Variants of a nanobody against bacterial cytidine deaminase

Target, bacterial cytidine deaminase: MHNAAVVGPERAMRAAREAAGRAYAPYSGFRVGAALVTGDGALYSGCNVENASYGLSVCAERNAVGAMVLGGGDRRIEFVAVHSPRAAPCLPCGACRQVLREFGCRAVIVEEGGALRAYPFEEILPNAFGPEDL
Starting nanobody, the first reference: QVQLVESGGGLVQAGGSLRLSCAASGLRLYFWAPGWFRQAPGKEREFVAAIDSEGSTKYADSVKGRFTISRDNSKNTQYLQMNSLKPEDTAVYYCAAAADLSSRRASDVTYWGQGTQVTVSS

Co-folded model of the target and the binder:
Amino acid sequence: MHNAAVVGPERAMRAAREAAGRAYAPYSGFRVGAALVTGDGALYSGCNVENASYGLSVCAERNAVGAMVLGGGDRRIEFVAVHSPRAAPCLPCGACRQVLREFGCRAVIVEEGGALRAYPFEEILPNAFGPEDL
Amino acid sequence: QVQLVESGGGLVQAGGSLRLSCAASGLRLYFWAPGWFRQAPGKEREFVAAIDSEGSTKYADSVKGRFTISRDNSKNTQYLQMNSLKPEDTAVYYCAAAADLSSRRASDVTYWGQGTQVTVSS
């Protein structure tokens, strides 16, 4: 009988937590996982991969976007859940916000105050440069 | 941009019924927790109904057995069927969408509609 399991914010957050557990963060110890859901309902995860040269580190959100693009399906991001065991809320950095904007991300889901909180993407990166500006 | 637009409010006699609709644009309701809140004059906005992340329906005690929340994903619309209406149900009813409404708090709502007035006369 039961409930149709919806690929929504809670399922995405569970995937983000699992991804965070796989992060490569030997220099900072700051593990991050991300899971995004596309317009067709597909779920893609990523975790951060640090480099000794900090500028070469790749954030969890960008790795999730890479998995999405490689997957070959819908590239419109409905939302992304971001998790770190060391920070709540864990919001994307500025570079990751721009990357998410490229694919039309509508909201960022974080853990805040013991619950899931969604931030409409316009609150995260207002008045952003995008493909329409080229 | 995301818009939630309510319709179906109005004036009804006690004991009557109304069905509120909330059509979403810029947002696929399938992915979100749908909910309804209401606000009577001089009071805080209060929880009425939601569908939780597991698909179960939840209701405020004051409306259980009389109100039914539902959604139609093919129309990107959620509904509140209100039966056996009482004067104390008079309020502005707000459509809501959130990541999670298990705590039943208005502060957890991400997207609000503009509201539709429901008035129940004696």

Every structure and every outcome below is a computed prediction; no binding has been measured. Residues are numbered sequentially along each chain.

1. Checked in silico, Y111F looks like a binder upgrade, and a plain one by prediction. In the reference, the binder's Tyr111, in CDR3, packs against the target's Pro120. Phe111 keeps that contact and adds Ala107 of the target. Elsewhere, binder Trp32 gains a hydrogen bond to target Glu78, although it and binder Ala99 both lose their packing on target Ile109. A likely reason for the gain is that a ring without a hydroxyl is better suited to nonpolar neighbours such as alanine and proline. Phe111 is carried forward in the new reference.

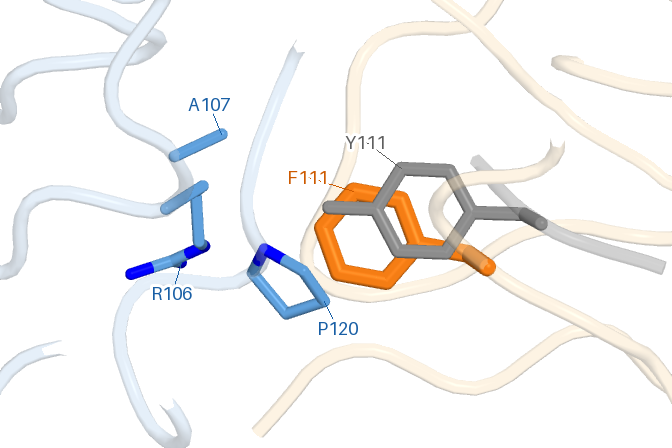
Y111F in CDR3, with the old side chain in gray, the new one in orange and target residues Arg106, Ala107 and Pro120 in blue. In every panel, a dashed line is a polar contact in that particular model; the discussion ignores those that don't recur across predictions.

2. It is S107N that is being evaluated, and the resulting binder is predicted to be about as tight a binder of the target as the reference. Ser107, in the binder's CDR3, comes near the target's Arg117 without making a substantial contact, and Asn107 does no more. With so little contact before or after, a neutral result is unsurprising. The reference keeps Ser107.

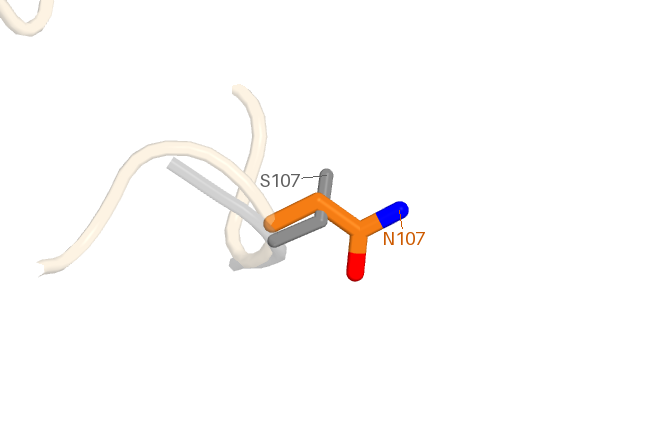
S107N in CDR3, where no target residue is close enough to be drawn.

3. Swap in Y30F + T110R and the binder ends up far weaker, by prediction. In the reference, the CDR1 residue Tyr30 packs on the target's Val6, while the CDR3 residue Thr110 packs on Ala118 and Pro120 and hydrogen-bonds through its side chain to the backbone of Ala118. In the variant, neither new side chain can be placed with confidence. The long, charged arginine may be a poor substitute for a small threonine beside alanine and proline, but the pair cannot be separated here. Neither substitution is kept.

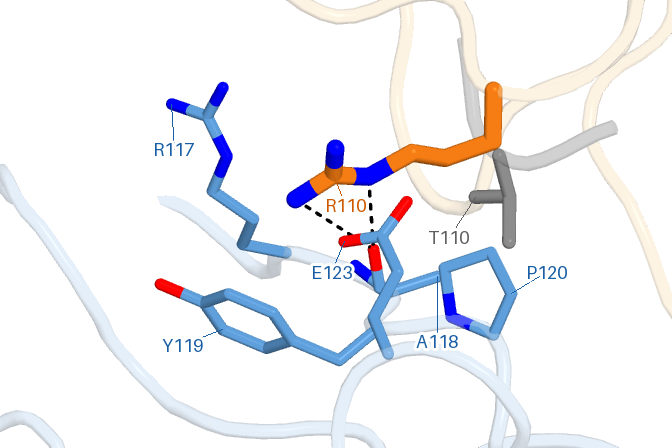
T110R in CDR3, with target residues Arg117, Ala118, Tyr119, Pro120 and Glu123.

4. R28T + F31L yields a binder that, compared to the reference, is predicted to grip the target more firmly, a plain improvement. Both positions are in CDR1. Thr28 retains the two hydrogen bonds of Arg28, one from its side chain to the backbone of target Gly39 and one from its own backbone to Glu78, but gives up packing on Glu78. Leu31 keeps Phe31's packing on Gly41 and Glu78 and adds Val37. One plausible contribution is the removal of a positive charge close to the target's Arg76. The two shares cannot be told apart, and both substitutions enter the reference.

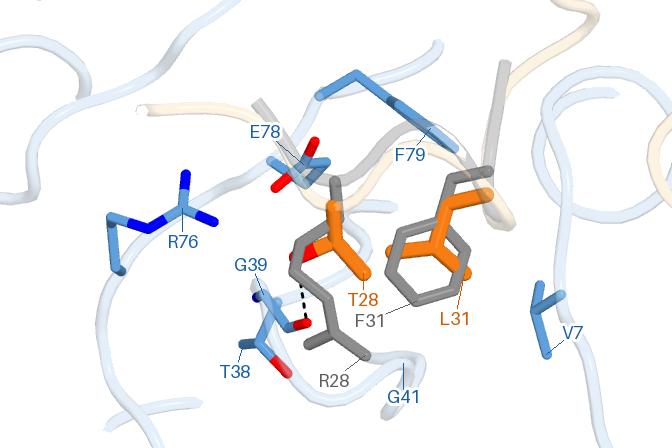
R28T + F31L in CDR1, with target residues Val7, Thr38, Gly39, Gly41, Arg76, Glu78 and Phe79.

5. It is L27I + T110Y whose consequences for binding are reported here: predicted binding worsens by a large margin. The CDR1 residue Leu27 packs on target Arg106, whereas Ile27 only comes near Arg106 and Glu78. At position 110, in CDR3, tyrosine packs on Leu116, Arg117 and Ala118, but threonine's packing on Pro120 and its hydrogen bond to the backbone of Ala118 are gone. Tyrosine's greater bulk may be what displaces threonine's compact set of contacts. Which substitution costs more is unresolved, and the reference stands.

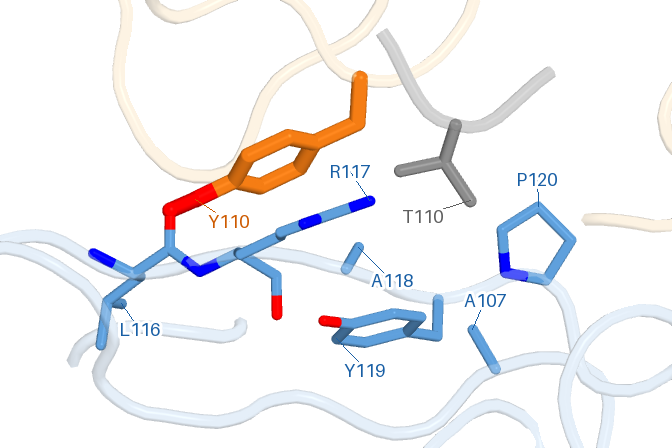
T110Y in CDR3, with target residues Ala107, Leu116, Arg117, Ala118, Tyr119 and Pro120.

6. Checked in silico, A99M + F111K looks like a severe binder downgrade, as a prediction. Both residues lie in CDR3. In the reference, Ala99 packs on the target's Pro9, and Phe111 on Arg106 and Pro120. Neither Met99 nor Lys111 settles into a confident position. Lysine would bring a positive charge near Arg106, itself positive, which may be part of the problem; the contribution of Met99 remains unknown. The reference is unchanged.

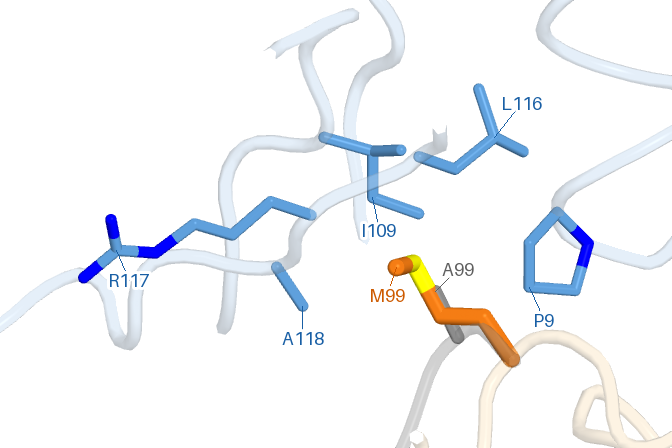
A99M in CDR3, with target residues Pro9, Ile109, Leu116, Arg117 and Ala118.

7. It is G26D + A99W that is being evaluated, and the resulting binder is predicted to be a looser binder of the target than the reference. In CDR1, Asp26 preserves the backbone hydrogen bond of Gly26 to target Arg106 and adds a salt bridge to it. In CDR3, Trp99 keeps Ala99's packing on Pro9 and gains both packing and a side-chain hydrogen bond to the backbone of Leu116. Against this, binder Trp32 loses its packing on Ala118, and Thr110 its hydrogen bond to the same residue. The large Trp99 may disturb these neighbours. Neither substitution is adopted.

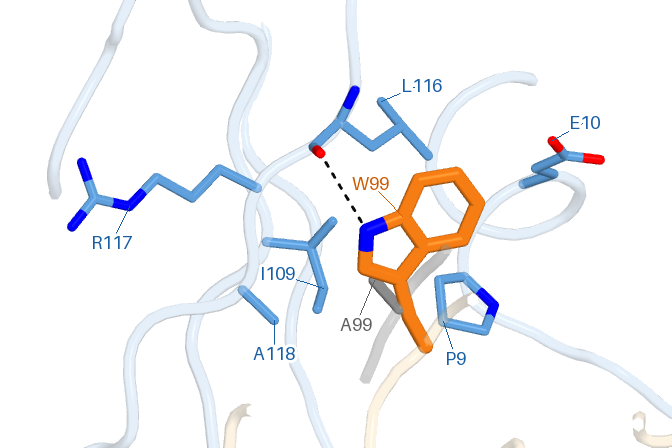
A99W in CDR3, with target residues Pro9, Glu10, Ile109, Leu116, Arg117 and Ala118.

8. Swap in K58N and the binder ends up binding much like the reference, by prediction. Lys58, in CDR2, has no steady contact with the target, and neither does Asn58. A salt bridge between binder Glu54 and target Arg11 appears in this model, without a predicted gain. Position 58 seems to lie outside the working interface. Lys58 stays.

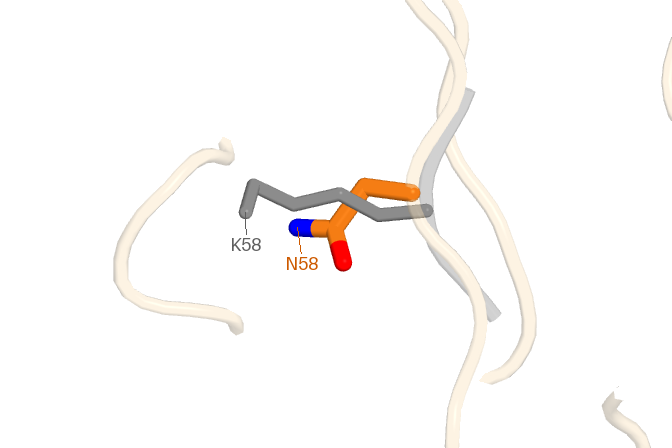
K58N in CDR2, where no target residue is close enough to be drawn.

9. G26D + L27I yields a binder that, compared to the reference, is predicted to grip the target about as firmly. Both residues are in CDR1 and both meet target Arg106. Asp26 keeps glycine's backbone hydrogen bond and adds a salt bridge, while Ile27 packs on the arginine as Leu27 does. Opposite charges make the salt bridge reasonable, yet the contacts do not explain why it brings no net advantage. The reference retains Gly26 and Leu27.

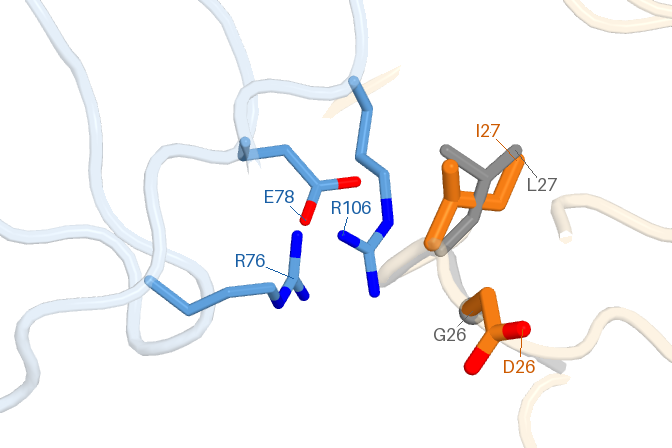
G26D + L27I in CDR1, with target residues Arg76, Glu78 and Arg106.

10. It is T28R + F111Y whose consequences for binding are reported here: predicted binding worsens greatly. Arg28, in CDR1, makes both of Thr28's hydrogen bonds and also packs on target Gly39 and Glu78. Tyr111, in CDR3, still packs on Pro120 and gains a side-chain hydrogen bond to the backbone of Arg106, but no longer packs on that residue. Contacts alone would not foretell so large a loss. Returning a positive charge to the vicinity of target Arg76 is one possible reason. The pair is set aside.

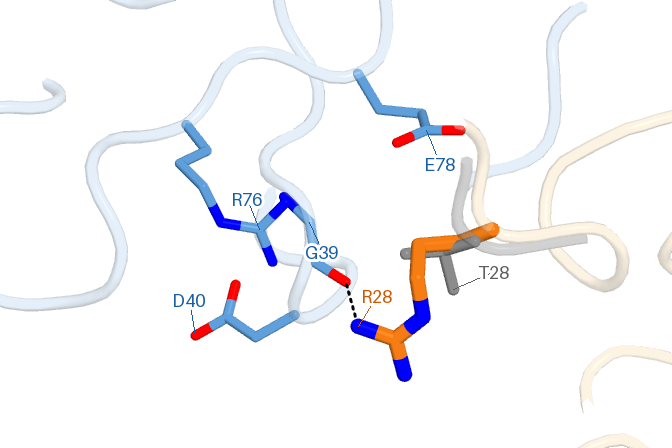
T28R in CDR1, with target residues Gly39, Asp40, Arg76 and Glu78.

11. Checked in silico, Y30R + P34V looks like a binder upgrade, again a plain one by prediction. Both positions are in CDR1. Tyr30's packing on target Val6 is replaced by a side-chain hydrogen bond from Arg30 to the backbone of Asp40. The positive arginine may also be favoured by the negative charge of Asp40. Position 34 touches the target steadily neither as proline nor as valine, so any effect of Val34 would be indirect, and its share is unknown. Both substitutions join the reference.

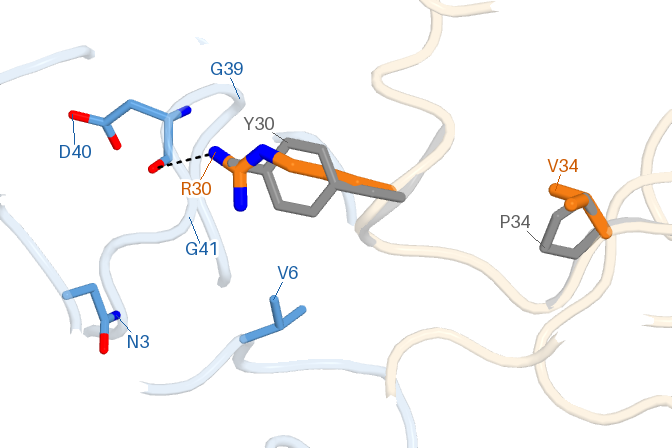
Y30R + P34V in CDR1, with target residues Asn3, Val6, Gly39, Asp40 and Gly41.

12. It is D100E + F111N that is being evaluated, and the resulting binder is predicted to be a far looser binder of the target than the reference. Both are CDR3 positions. Asp100 only approaches target Leu116; Glu100 packs on Ala115 and Leu116 and hydrogen-bonds through its side chain to the backbone of Leu116, but sits near the like-charged Glu10. Asn111 has no steady contact, whereas Phe111 packs on Ala107 and Pro120. Losing that nonpolar packing is a probable cost, though the effect of Glu100 is not isolated. The reference remains.

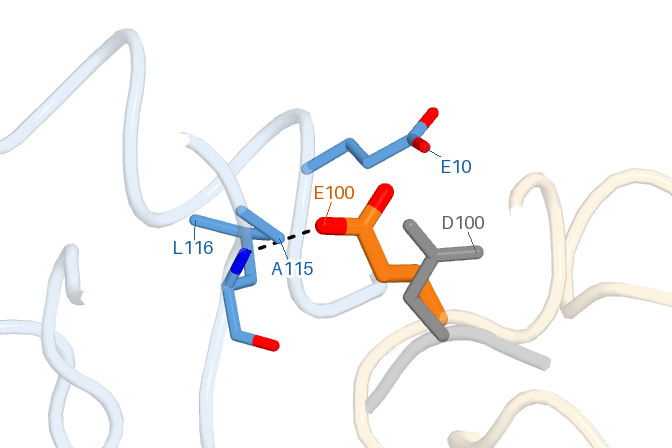
D100E in CDR3, with target residues Glu10, Ala115 and Leu116.

13. Swap in G26E + W32I and the binder ends up far weaker, by prediction. Both residues are in CDR1. Glu26 keeps the backbone hydrogen bond to target Arg106 and adds packing and a salt bridge. Trp32 hydrogen-bonds to Glu78 and packs on Phe79, Ala107 and Ala118; Ile32 merely comes near Pro9. Isoleucine has neither tryptophan's broad aromatic surface nor its hydrogen-bonding group, which probably outweighs the new salt bridge. Neither substitution is retained.

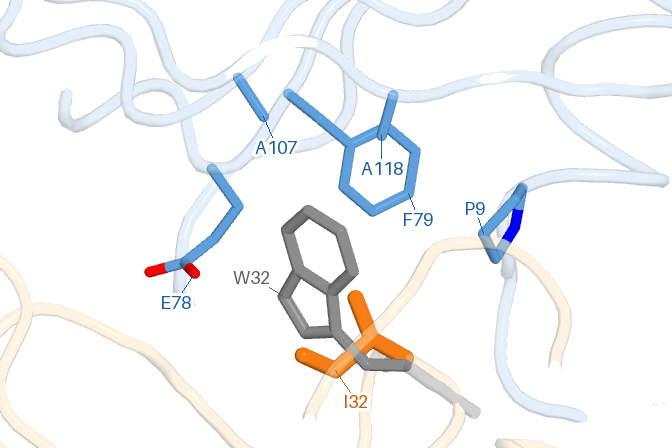
W32I in CDR1, with target residues Pro9, Glu78, Phe79, Ala107 and Ala118.

14. S53N + T110M yields a binder that, compared to the reference, is predicted to grip the target less firmly. In CDR2, Ser53 and Asn53 alike make only marginal approaches to the target's Val6, Gly8 and Pro9. In CDR3, Met110 still packs on Ala118 and Pro120, but the side-chain hydrogen bond of Thr110 to the backbone of Ala118 disappears. Methionine cannot replace that polar interaction, a likely part of the loss. Ser53 and Thr110 stay.

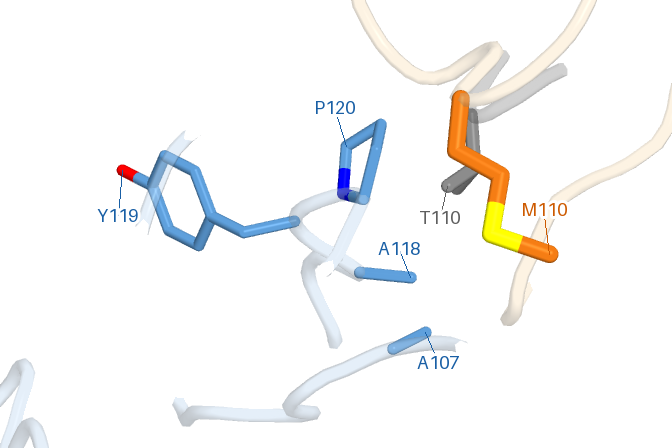
T110M in CDR3, with target residues Ala107, Ala118, Tyr119 and Pro120.

15. It is W32N whose consequences for binding are reported here: predicted binding worsens severely. This CDR1 substitution stands alone, so the loss belongs to position 32. Trp32's hydrogen bond to target Glu78 and its packing on Phe79, Ala107 and Ala118 have no confident replacement, since Asn32 cannot be placed reliably. A small polar side chain probably cannot cover the surface that tryptophan does. Trp32 is kept.

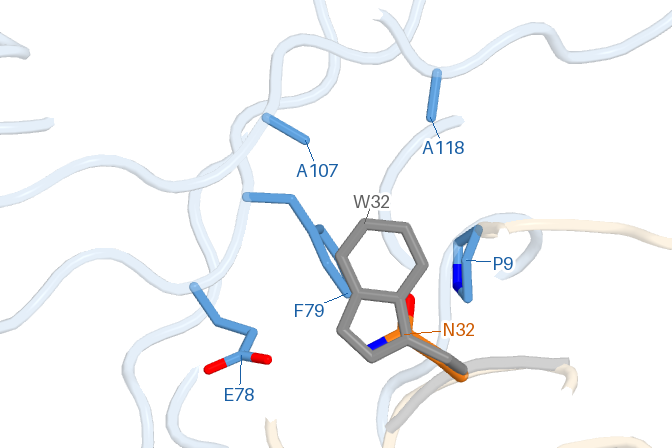
W32N in CDR1, with the variant laid onto the earlier design's pose, and target residues Pro9, Glu78, Phe79, Ala107 and Ala118.

16. Checked in silico, K58N + D108G looks like a wash, as a prediction. Lys58 is in CDR2 and Asp108 in CDR3; neither they nor their replacements touch the target steadily. The absence of direct contacts is consistent with the result. The reference is left as it was.

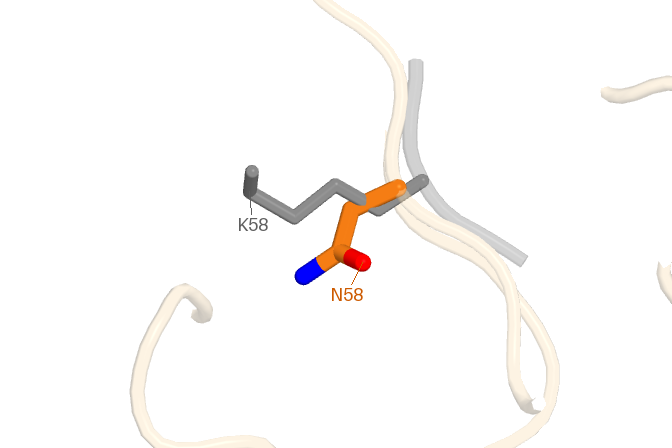
K58N in CDR2, where no target residue is close enough to be drawn.

The best design overall is therefore the reference set by Y30R + P34V, which also carries Y111F, R28T and F31L. It is predicted to bind far better than the starting nanobody.

Final nanobody: QVQLVESGGGLVQAGGSLRLSCAASGLTLRLWAVGWFRQAPGKEREFVAAIDSEGSTKYADSVKGRFTISRDNSKNTQYLQMNSLKPEDTAVYYCAAAADLSSRRASDVTFWGQGTQVTVSS

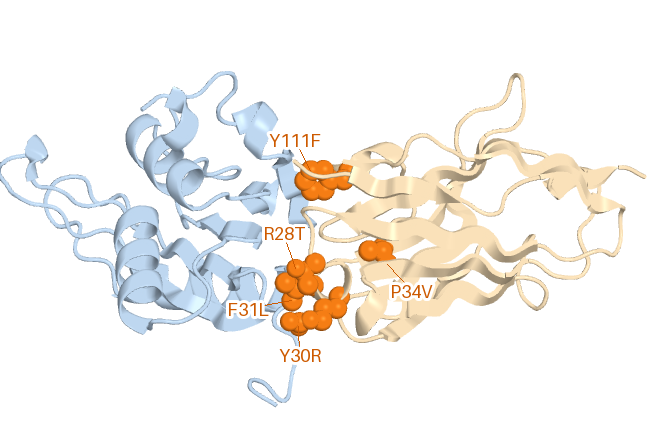
The whole final complex, with the target in pale blue, the binder in pale orange and the side chains that differ from the start as orange spheres.

What this target wants from a binder, so far as the predictions show, is a nonpolar and aromatic core framed by a few well-placed polar contacts. The clearest requirement is tryptophan at position 32, against target Glu78, Phe79, Ala107 and Ala118: asparagine alone is severely damaging, and isoleucine fails in company. Position 111 favors phenylalanine beside Ala107 and Pro120. The change from tyrosine helps on its own, while lysine, asparagine and a return to tyrosine all appear in losing pairs.

Position 110 favors a small side chain that can both pack and hydrogen-bond, as threonine does at Ala118. Arginine, tyrosine and methionine all accompany losses, though never alone. At position 28, threonine seems preferable to arginine near target Arg76, and leucine serves well at 31, but these rest on combined substitutions. So does arginine at 30, which reaches the backbone of Asp40.

Small alanine at 99 is the safer choice, since methionine and tryptophan both occur in weakened variants. An acid at 26 can pair with Arg106, yet no variant carrying one is predicted to improve. Leucine and isoleucine at 27 may be interchangeable. Positions 58 and 107 tolerate the changes tried and offer little leverage. The predictions favor protecting the core, avoiding added positive charge near Arg76 and Arg106, and not counting a new contact as a gain in itself.